Q: The target is FAD assembly factor SdhE: MDRDTRLKRLRFRAWHRGTKEADLLVGGYFDQLAAGWSDAEIDWFETLLEEQDVDIMAWALGSQPVPPQWQGPMMDRLRQLDYIPVEK

The starting nanobody, numbered sequentially rather than by an antibody scheme, is: EVQLVESGGGLVQPGRSLTLSCAASGFSIRFALMGWYRQAPGKQRELVAAIQLDRTKYADSVKGRFTISRDNAKNSIYLQMNSLRPEDTALYYCAKSEGVTSDFGVVGDAAYWGQGTQVTVSS

The predicted pose of the binder on its target:
Amino acid sequence: MDRDTRLKRLRFRAWHRGTKEADLLVGGYFDQLAAGWSDAEIDWFETLLEEQDVDIMAWALGSQPVPPQWQGPMMDRLRQLDYIPVEK
Amino acid sequence: EVQLVESGGGLVQPGRSLTLSCAASGFSIRFALMGWYRQAPGKQRELVAAIQLDRTKYADSVKGRFTISRDNAKNSIYLQMNSLRPEDTALYYCAKSEGVTSDFGVVGDAAYWGQGTQVTVSS
């Protein structure tokens, strides 16, 4: 699967989480940042999407500590919350 | 660029109500930790109310009288102030915290401030 096709599938998954809040956070993160990701960063994000949305949101919003396996620059960026699109 | 513009202040009699508004631009308020702060002359700035998602926090002095709310569609927060007292007289500021915090409503985490709107409660 080429990089462009892989990213399109990930974008669909990022924006179809099942709640508006998770869609905006995970989808907004992808839309702002994914064009610049390395293959390792794409792998990190793809693996993150296998976690429960309640956990992803809790880590991103700071209501639960980030597990050691998820700590690092990609998670630090997710926690900046500066990629959320302004709603109409 | 993050901007916060407060409005709705004024002179009101004790016991009356007032609604403050804060319009945000340059970021989405949906997940932001937003707060109302106030500063009376000669006093330190204090937290009045804070909101993030479904969570709210209030200073003890305003509980039951003031209500913070968020309208995601208007990218705005509000402070409904009921049963106003002369001691509520202050310059009221809207503020945004920087990044993520585990300690909800912590004073000192606010990084962006509006210009303030004056509330004066007097006979």
């Amino acid at each position: 699967m080429d990089r462009d096709t892989r990213l399109k599938r990930l974008r669909f998954r990022a924006w179809h989480r099942g709640t508006k809040e998770a869609d905006l956070l995970v989808g907004g993160y992808f839309d702002q940042l994914a064009a610049g990701w390395s293959d390792a960063e794409i792998d990190w994000f793809e693996t993150l999407l296998e976690e429960q949305d309640v956990d992803i949101m809790a880590w991103a919003l700071g209501s639960q500590p980030v597990p050691p396996q998820w700590q690092g620059p990609m998670m630090d960026r997710l926690r900046q919350l500066d990629y959320i699109p302004v709603e109409k | 660029e993050v901007q916060l513009v407060e409005s709705g202040g004024g002179l009101v009699q004790p016991g009356r109500s007032l609604t403050l508004s804060c319009a945000a631009s340059g970021f989405s308020i949906r997940f932001a930790l937003m707060g109302w702060y106030r500063q009376a002359p000669g006093k330190q700035r204090e937290l009045v109310a804070a909101i993030q998602l479904d969570r709210t926090k209030y200073a003890d002095s305003v509980k039951g009288r003031f209500t913070i709310s968020r309208d995601n569609a208007k990218n705005s927060i509000y402070l409904q102030m009921n049963s106003l007292r002369p001691e509520d007289t202050a310059l009221y500021y809207c503020a945004k915290s920087e990044g993520v915090t585990s300690d909800f409503g912590v004073v000192g985490d606010a990084a962006y401030w509006g210009q303030g709107t004056q509330v004066t409660v007097s006979s």

A: Every structure and binding change discussed here is a computational prediction, not a measurement.

Q: True or false: with p.Ser28Gly in CDR1, the binder is predicted to bind less well than the starting design.

A: False; it is predicted to bind far better. Ser28 rests against target Ile84, whereas Gly28 forms a backbone-to-backbone hydrogen bond with it. The binder's framework residue Asn75 also gains contact with target Val86. Removing the side chain probably lets the backbones draw closer. This mutant becomes the baseline.

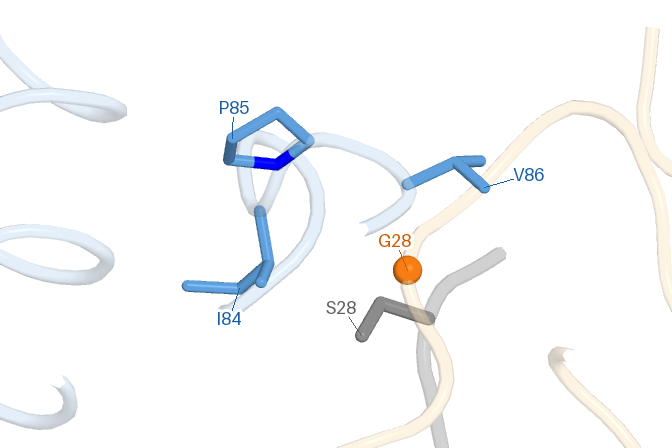
The p.Ser28Gly site, with the old side chain in gray, the new residue in orange, and target Ile84, Pro85 and Val86 in blue. Here and below, any dashes link polar atoms that lie close in one sampled model; some don't hold up in repeat predictions, and the text doesn't count them.

Q: What is the expected affinity change for p.Val100Phe, in CDR3?

A: None to speak of. Valine and phenylalanine both lean on target Leu61, and the larger ring finds no additional partner, so extra hydrophobic bulk seems to offer little here. The baseline keeps Val100.

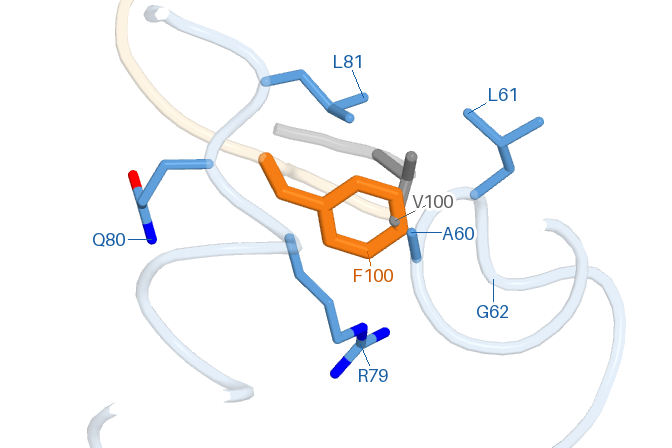
The p.Val100Phe site with target Leu61, Arg79 and Leu81.

Q: Does p.Phe31Trp, in CDR1, improve predicted binding?

A: No, it is a large regression. Phe31 nestles among target Glu21, Leu25, Met57, Leu61 and Ile84, a mostly hydrophobic patch. With tryptophan, the model cannot place the binder reliably. The bigger ring may not fit the space, and Phe31 stays.

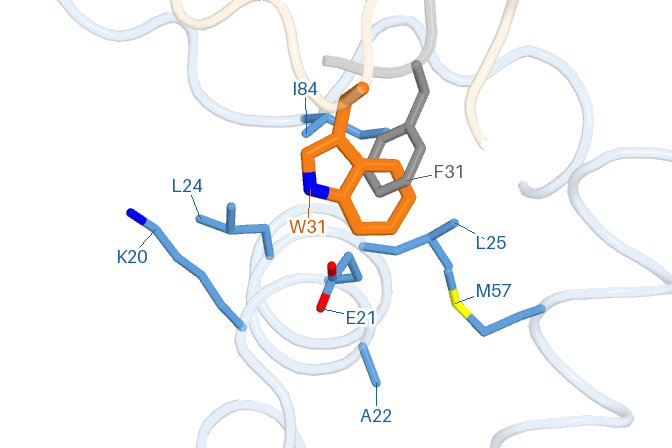
The p.Phe31Trp site with target Glu21, Leu25, Met57 and Ile84.

Q: What happens to affinity when p.Gly28Tyr is introduced?

A: Predicted affinity falls sharply. Gly28 hydrogen-bonds to the backbone of target Ile84, but the tyrosine mutant has no dependable bound arrangement. A bulky ring plausibly obstructs that close approach, so glycine is retained.

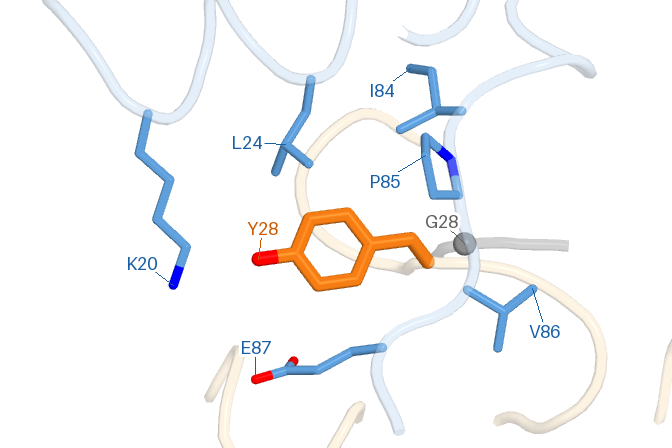
The p.Gly28Tyr site with target Leu24 and Ile84 through Glu87.

Q: True or false: with p.Phe31Asn, the binder is expected to bind less well than the baseline.

A: True, far less well, and its position on the target becomes uncertain. Small, polar asparagine is probably a poor substitute for a ring that lies against target Leu25, Met57 and Leu61. The baseline is unchanged.

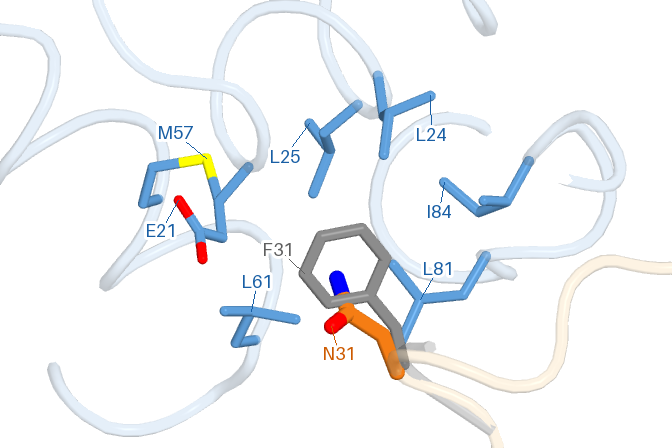
The p.Phe31Asn mutant laid onto the baseline pose, with target Leu25, Met57 and Leu61.

Q: What affinity change is expected from p.Gly28Leu?

A: A large decrease. No convincing complex emerges, so there are no new contacts to interpret. Although leucine is a natural chemical partner for target Ile84, its bulk presumably prevents the backbone hydrogen bond that glycine makes. Gly28 stays.

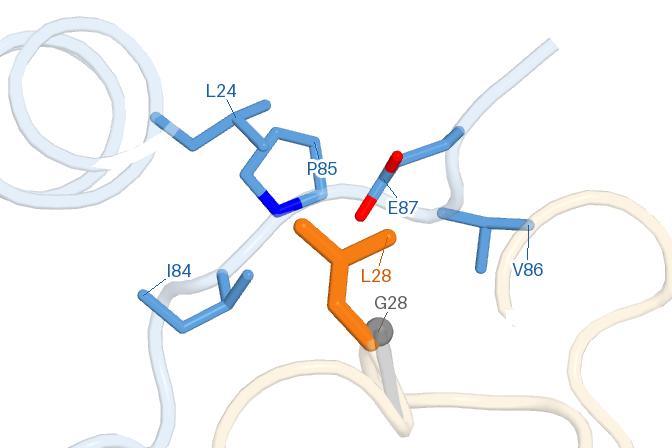
The p.Gly28Leu mutant laid onto the baseline pose, with target Ile84, Pro85 and Val86.

Q: Is p.Arg30Asn, in CDR1, an improvement in binding?

A: No, a large regression is predicted. Arg30 forms salt bridges with target Glu21 and Glu87 and touches Leu24, despite lying near the target's positive Lys20. The asparagine mutant cannot be positioned with confidence. Being short and neutral, asparagine likely cannot replace that charge pairing, and the mutation is dropped.

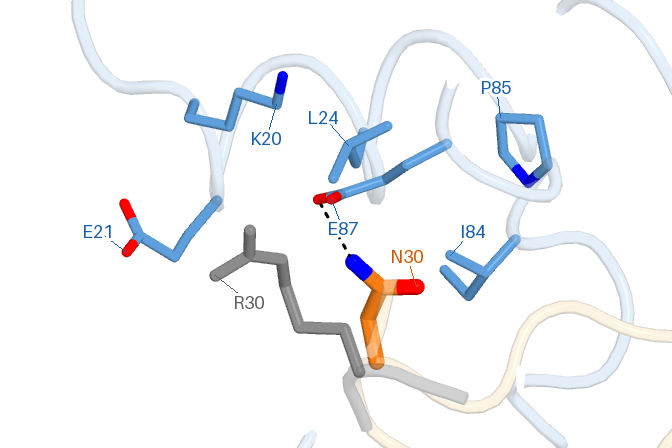
The p.Arg30Asn site with target Lys20, Glu21, Leu24 and Glu87.

Q: What happens to affinity with p.Phe27Met, also in CDR1?

A: Computed affinity rises. Phe27 only grazes target Ile84 and Val86, while Met27 settles against target Asp82. A flexible, unbranched side chain may follow this loop more easily than a rigid ring. The baseline is now p.Phe27Met+p.Ser28Gly.

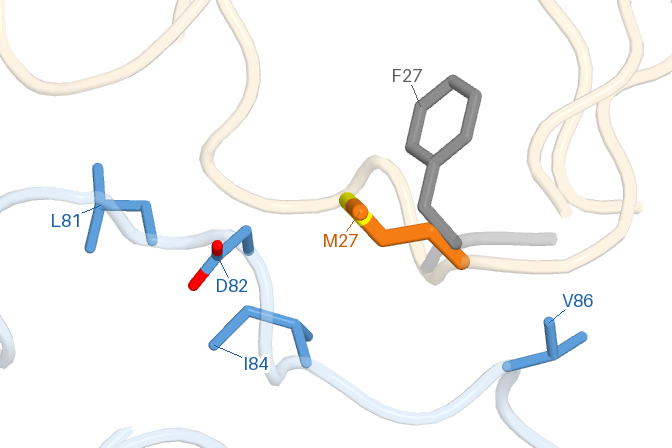
The p.Phe27Met site with target Asp82, Ile84 and Val86.

Q: True or false: with p.Gly28Ser, which restores the starting residue, predicted binding falls short of this baseline.

A: True, by a wide margin. Serine touches target Ile84 and Val86, but the backbone hydrogen bond to Ile84 disappears. This suggests that even a small side chain interferes, and that its packing does not make up the loss. Glycine remains.

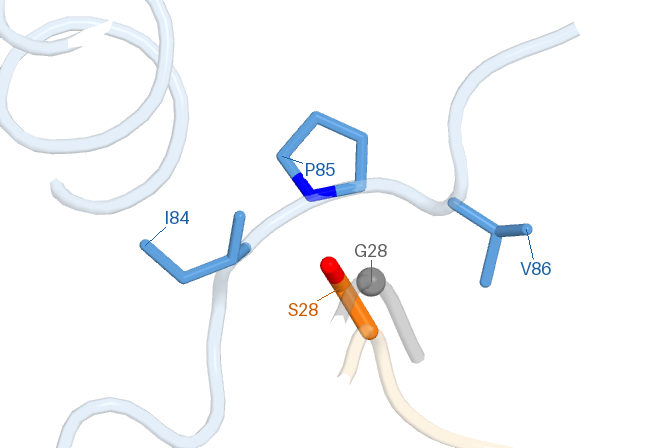
The p.Gly28Ser site with target Ile84, Pro85 and Val86.

Q: What is the expected affinity change for p.Met27Trp?

A: A decrease. Tryptophan gives up methionine's contact with target Asp82 and merely brushes Ile84 and Val86 on the same loop, much as phenylalanine does. Its large surface apparently goes unused, and Met27 stays.

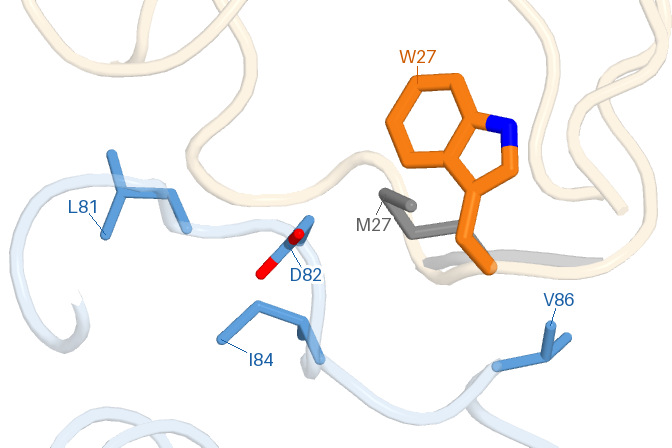
The p.Met27Trp site with target Asp82, Ile84 and Val86.

Q: Does p.Met27Tyr improve binding?

A: No, the prediction is a regression. Tyrosine lies against target Asp82 just as methionine does, so the contacts do not explain the difference. Methionine is kept, having fared better than phenylalanine, tryptophan and tyrosine, perhaps through its flexibility.

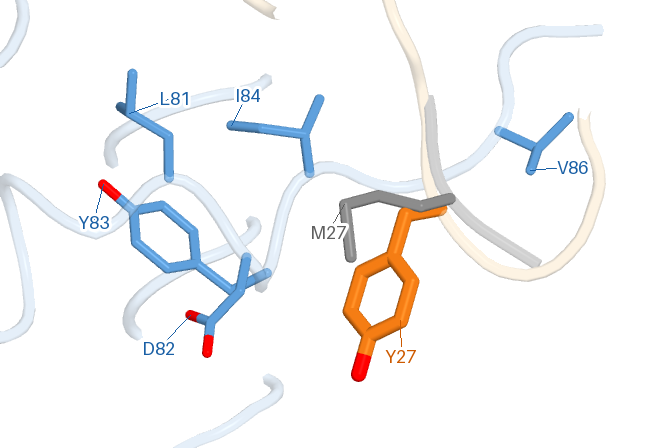
The p.Met27Tyr site with target Asp82, Tyr83 and Ile84.

Q: What happens to affinity when p.Phe31Trp is introduced with Met27 now present?

A: Modelled affinity falls steeply again. Phe31 still occupies the patch around target Leu25, Met57 and Leu61, and tryptophan again leaves the binding geometry unresolved. The change at binder position 27 does not appear to make room for it, so the baseline stands.

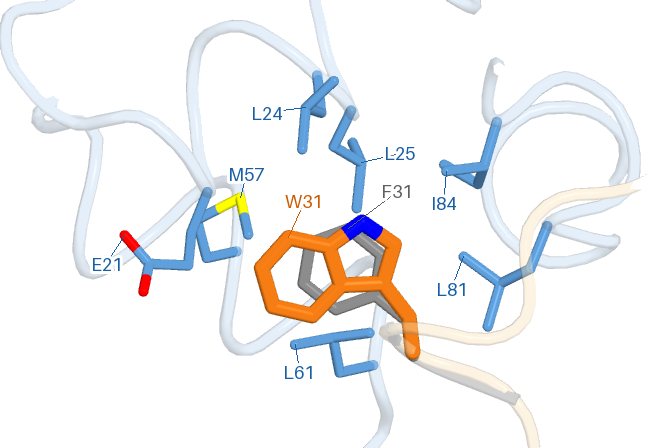
The p.Phe31Trp mutant laid onto the baseline pose, with target Leu25, Met57, Leu61 and Ile84.

Q: True or false: with p.Phe31Val, the modelled binder no longer holds the target as well as the baseline.

A: True, predicted binding is much weaker. Valine keeps contact with target Glu21 and Ile84 but no longer reaches Leu25, Met57 or Leu61. Elsewhere, binder Arg30 gains packing against target Lys20 and Glu21, while binder Val100 loses its packing against target Arg79. Hydrophobic character seems insufficient without the reach to span the patch. Phe31 is retained.

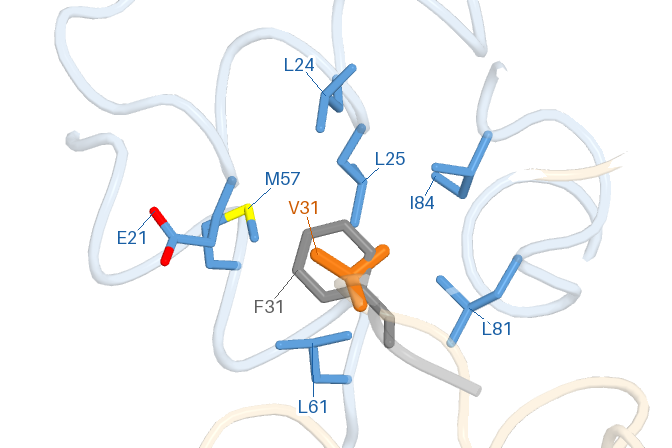
The p.Phe31Val site with target Glu21, Leu25, Met57, Leu61 and Ile84.

Q: What change in affinity is expected for p.Gly28Val?

A: A large decrease, with no trustworthy placement of the binder. Valine branches right beside the backbone and probably crowds the spot where glycine hydrogen-bonds to target Ile84. Serine, leucine and tyrosine fit the same reading, and Gly28 stays.

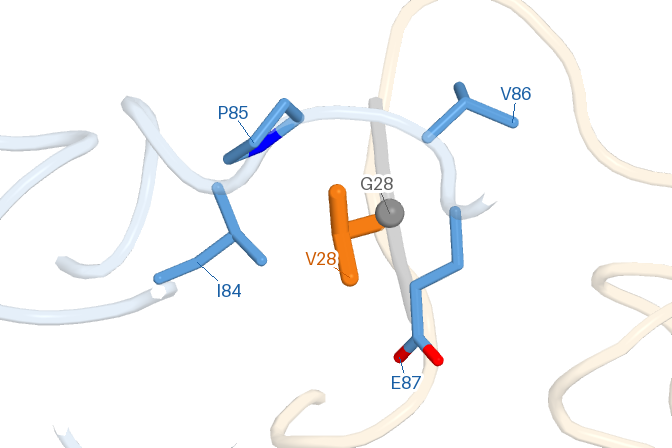
The p.Gly28Val mutant laid onto the baseline pose, with target Ile84 through Glu87.

Q: Does p.Val100Lys represent an improvement?

A: No; predicted binding is neither better nor worse. In this baseline, Val100 touches target Leu61, Arg79 and Leu81 and shares a backbone hydrogen bond with Arg79. Lysine keeps only the Leu61 contact. The contacts do not explain why those losses cost so little. Valine is carried forward.

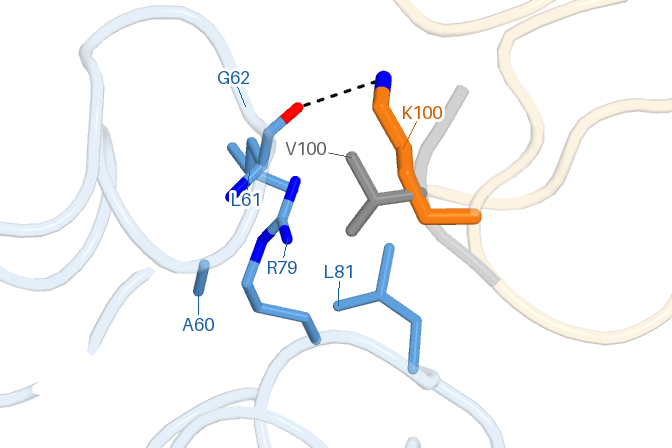
The p.Val100Lys site with target Leu61, Arg79 and Leu81.

Q: What does p.Arg30Ser do to affinity?

A: Predicted affinity drops heavily. Arginine pairs with target Glu21 and Glu87, whereas the serine mutant yields no reliable complex. As with asparagine, losing both length and positive charge is the likely cause. Arg30 stays.

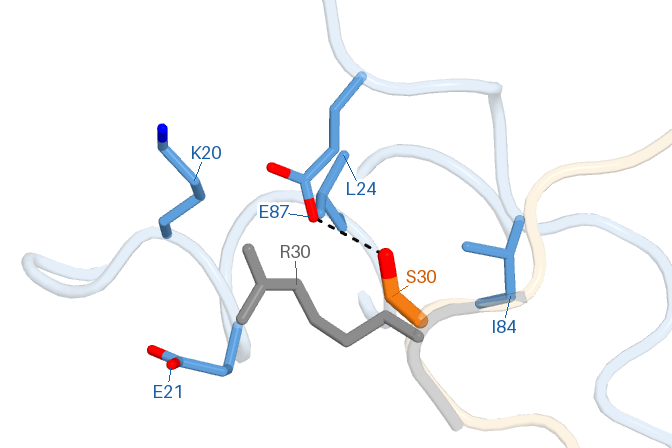
The p.Arg30Ser site with target Lys20, Glu21 and Glu87.

Q: True or false: with p.Gln52Arg, in CDR2, the binder is predicted to bind less well than the baseline.

A: False; it is predicted to bind better. Gln52 has no consistent contact with the target, while Arg52 hydrogen-bonds to the backbone of target Leu61. The longer side chain probably brings a donor within reach of the carbonyl oxygen. This mutation joins the baseline.

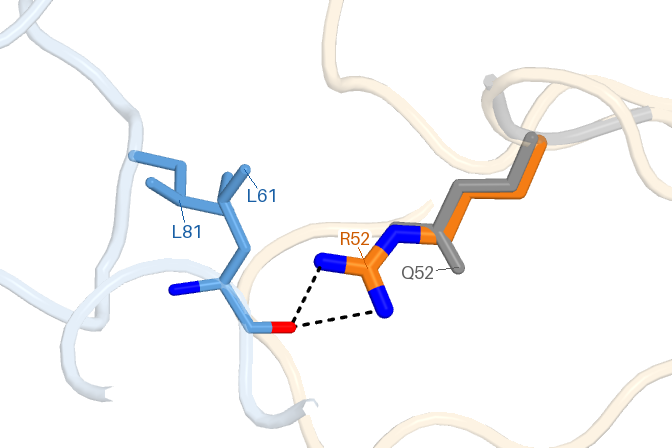
The p.Gln52Arg site with target Leu61 and Leu81.

Q: Which design comes out best overall?

A: It is p.Phe27Met+p.Ser28Gly+p.Gln52Arg, which has a confidently modelled interface and is predicted to bind far better than the starting nanobody.

Its sequence is: EVQLVESGGGLVQPGRSLTLSCAASGMGIRFALMGWYRQAPGKQRELVAAIRLDRTKYADSVKGRFTISRDNAKNSIYLQMNSLRPEDTALYYCAKSEGVTSDFGVVGDAAYWGQGTQVTVSS

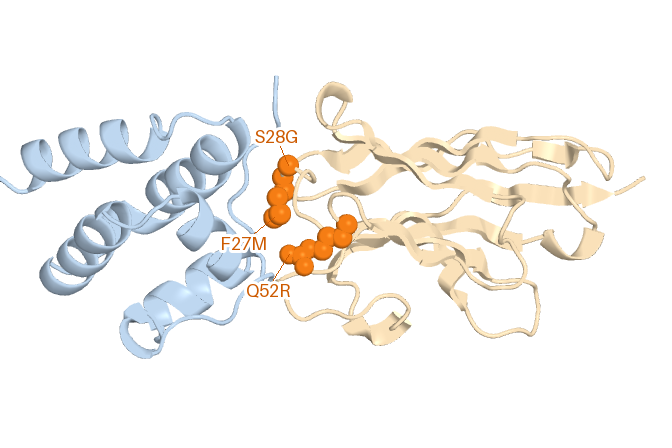
The whole final complex, with the target in pale blue, the binder in pale orange and the side chains that differ from the start as orange spheres.

Q: What does this target want from a binder?

A: The predictions favor an interface carried by CDR1. Binder position 28 calls for glycine, whose backbone bonds to target Ile84. Position 30 calls for a long, positive side chain, with arginine reaching target Glu21 and Glu87. Position 31 calls for phenylalanine, apparently the size to span target Leu25, Met57, Leu61 and Ile84.

Around that core, the predictions favor flexible methionine at binder position 27, beside target Asp82, and arginine at 52, reaching the backbone of target Leu61. Binder position 100 is tolerant, with valine, phenylalanine and lysine faring about equally.

They argue against adding a side chain at binder position 28, short neutral residues at 30, larger, smaller or polar replacements at 31, and aromatic rings at 27.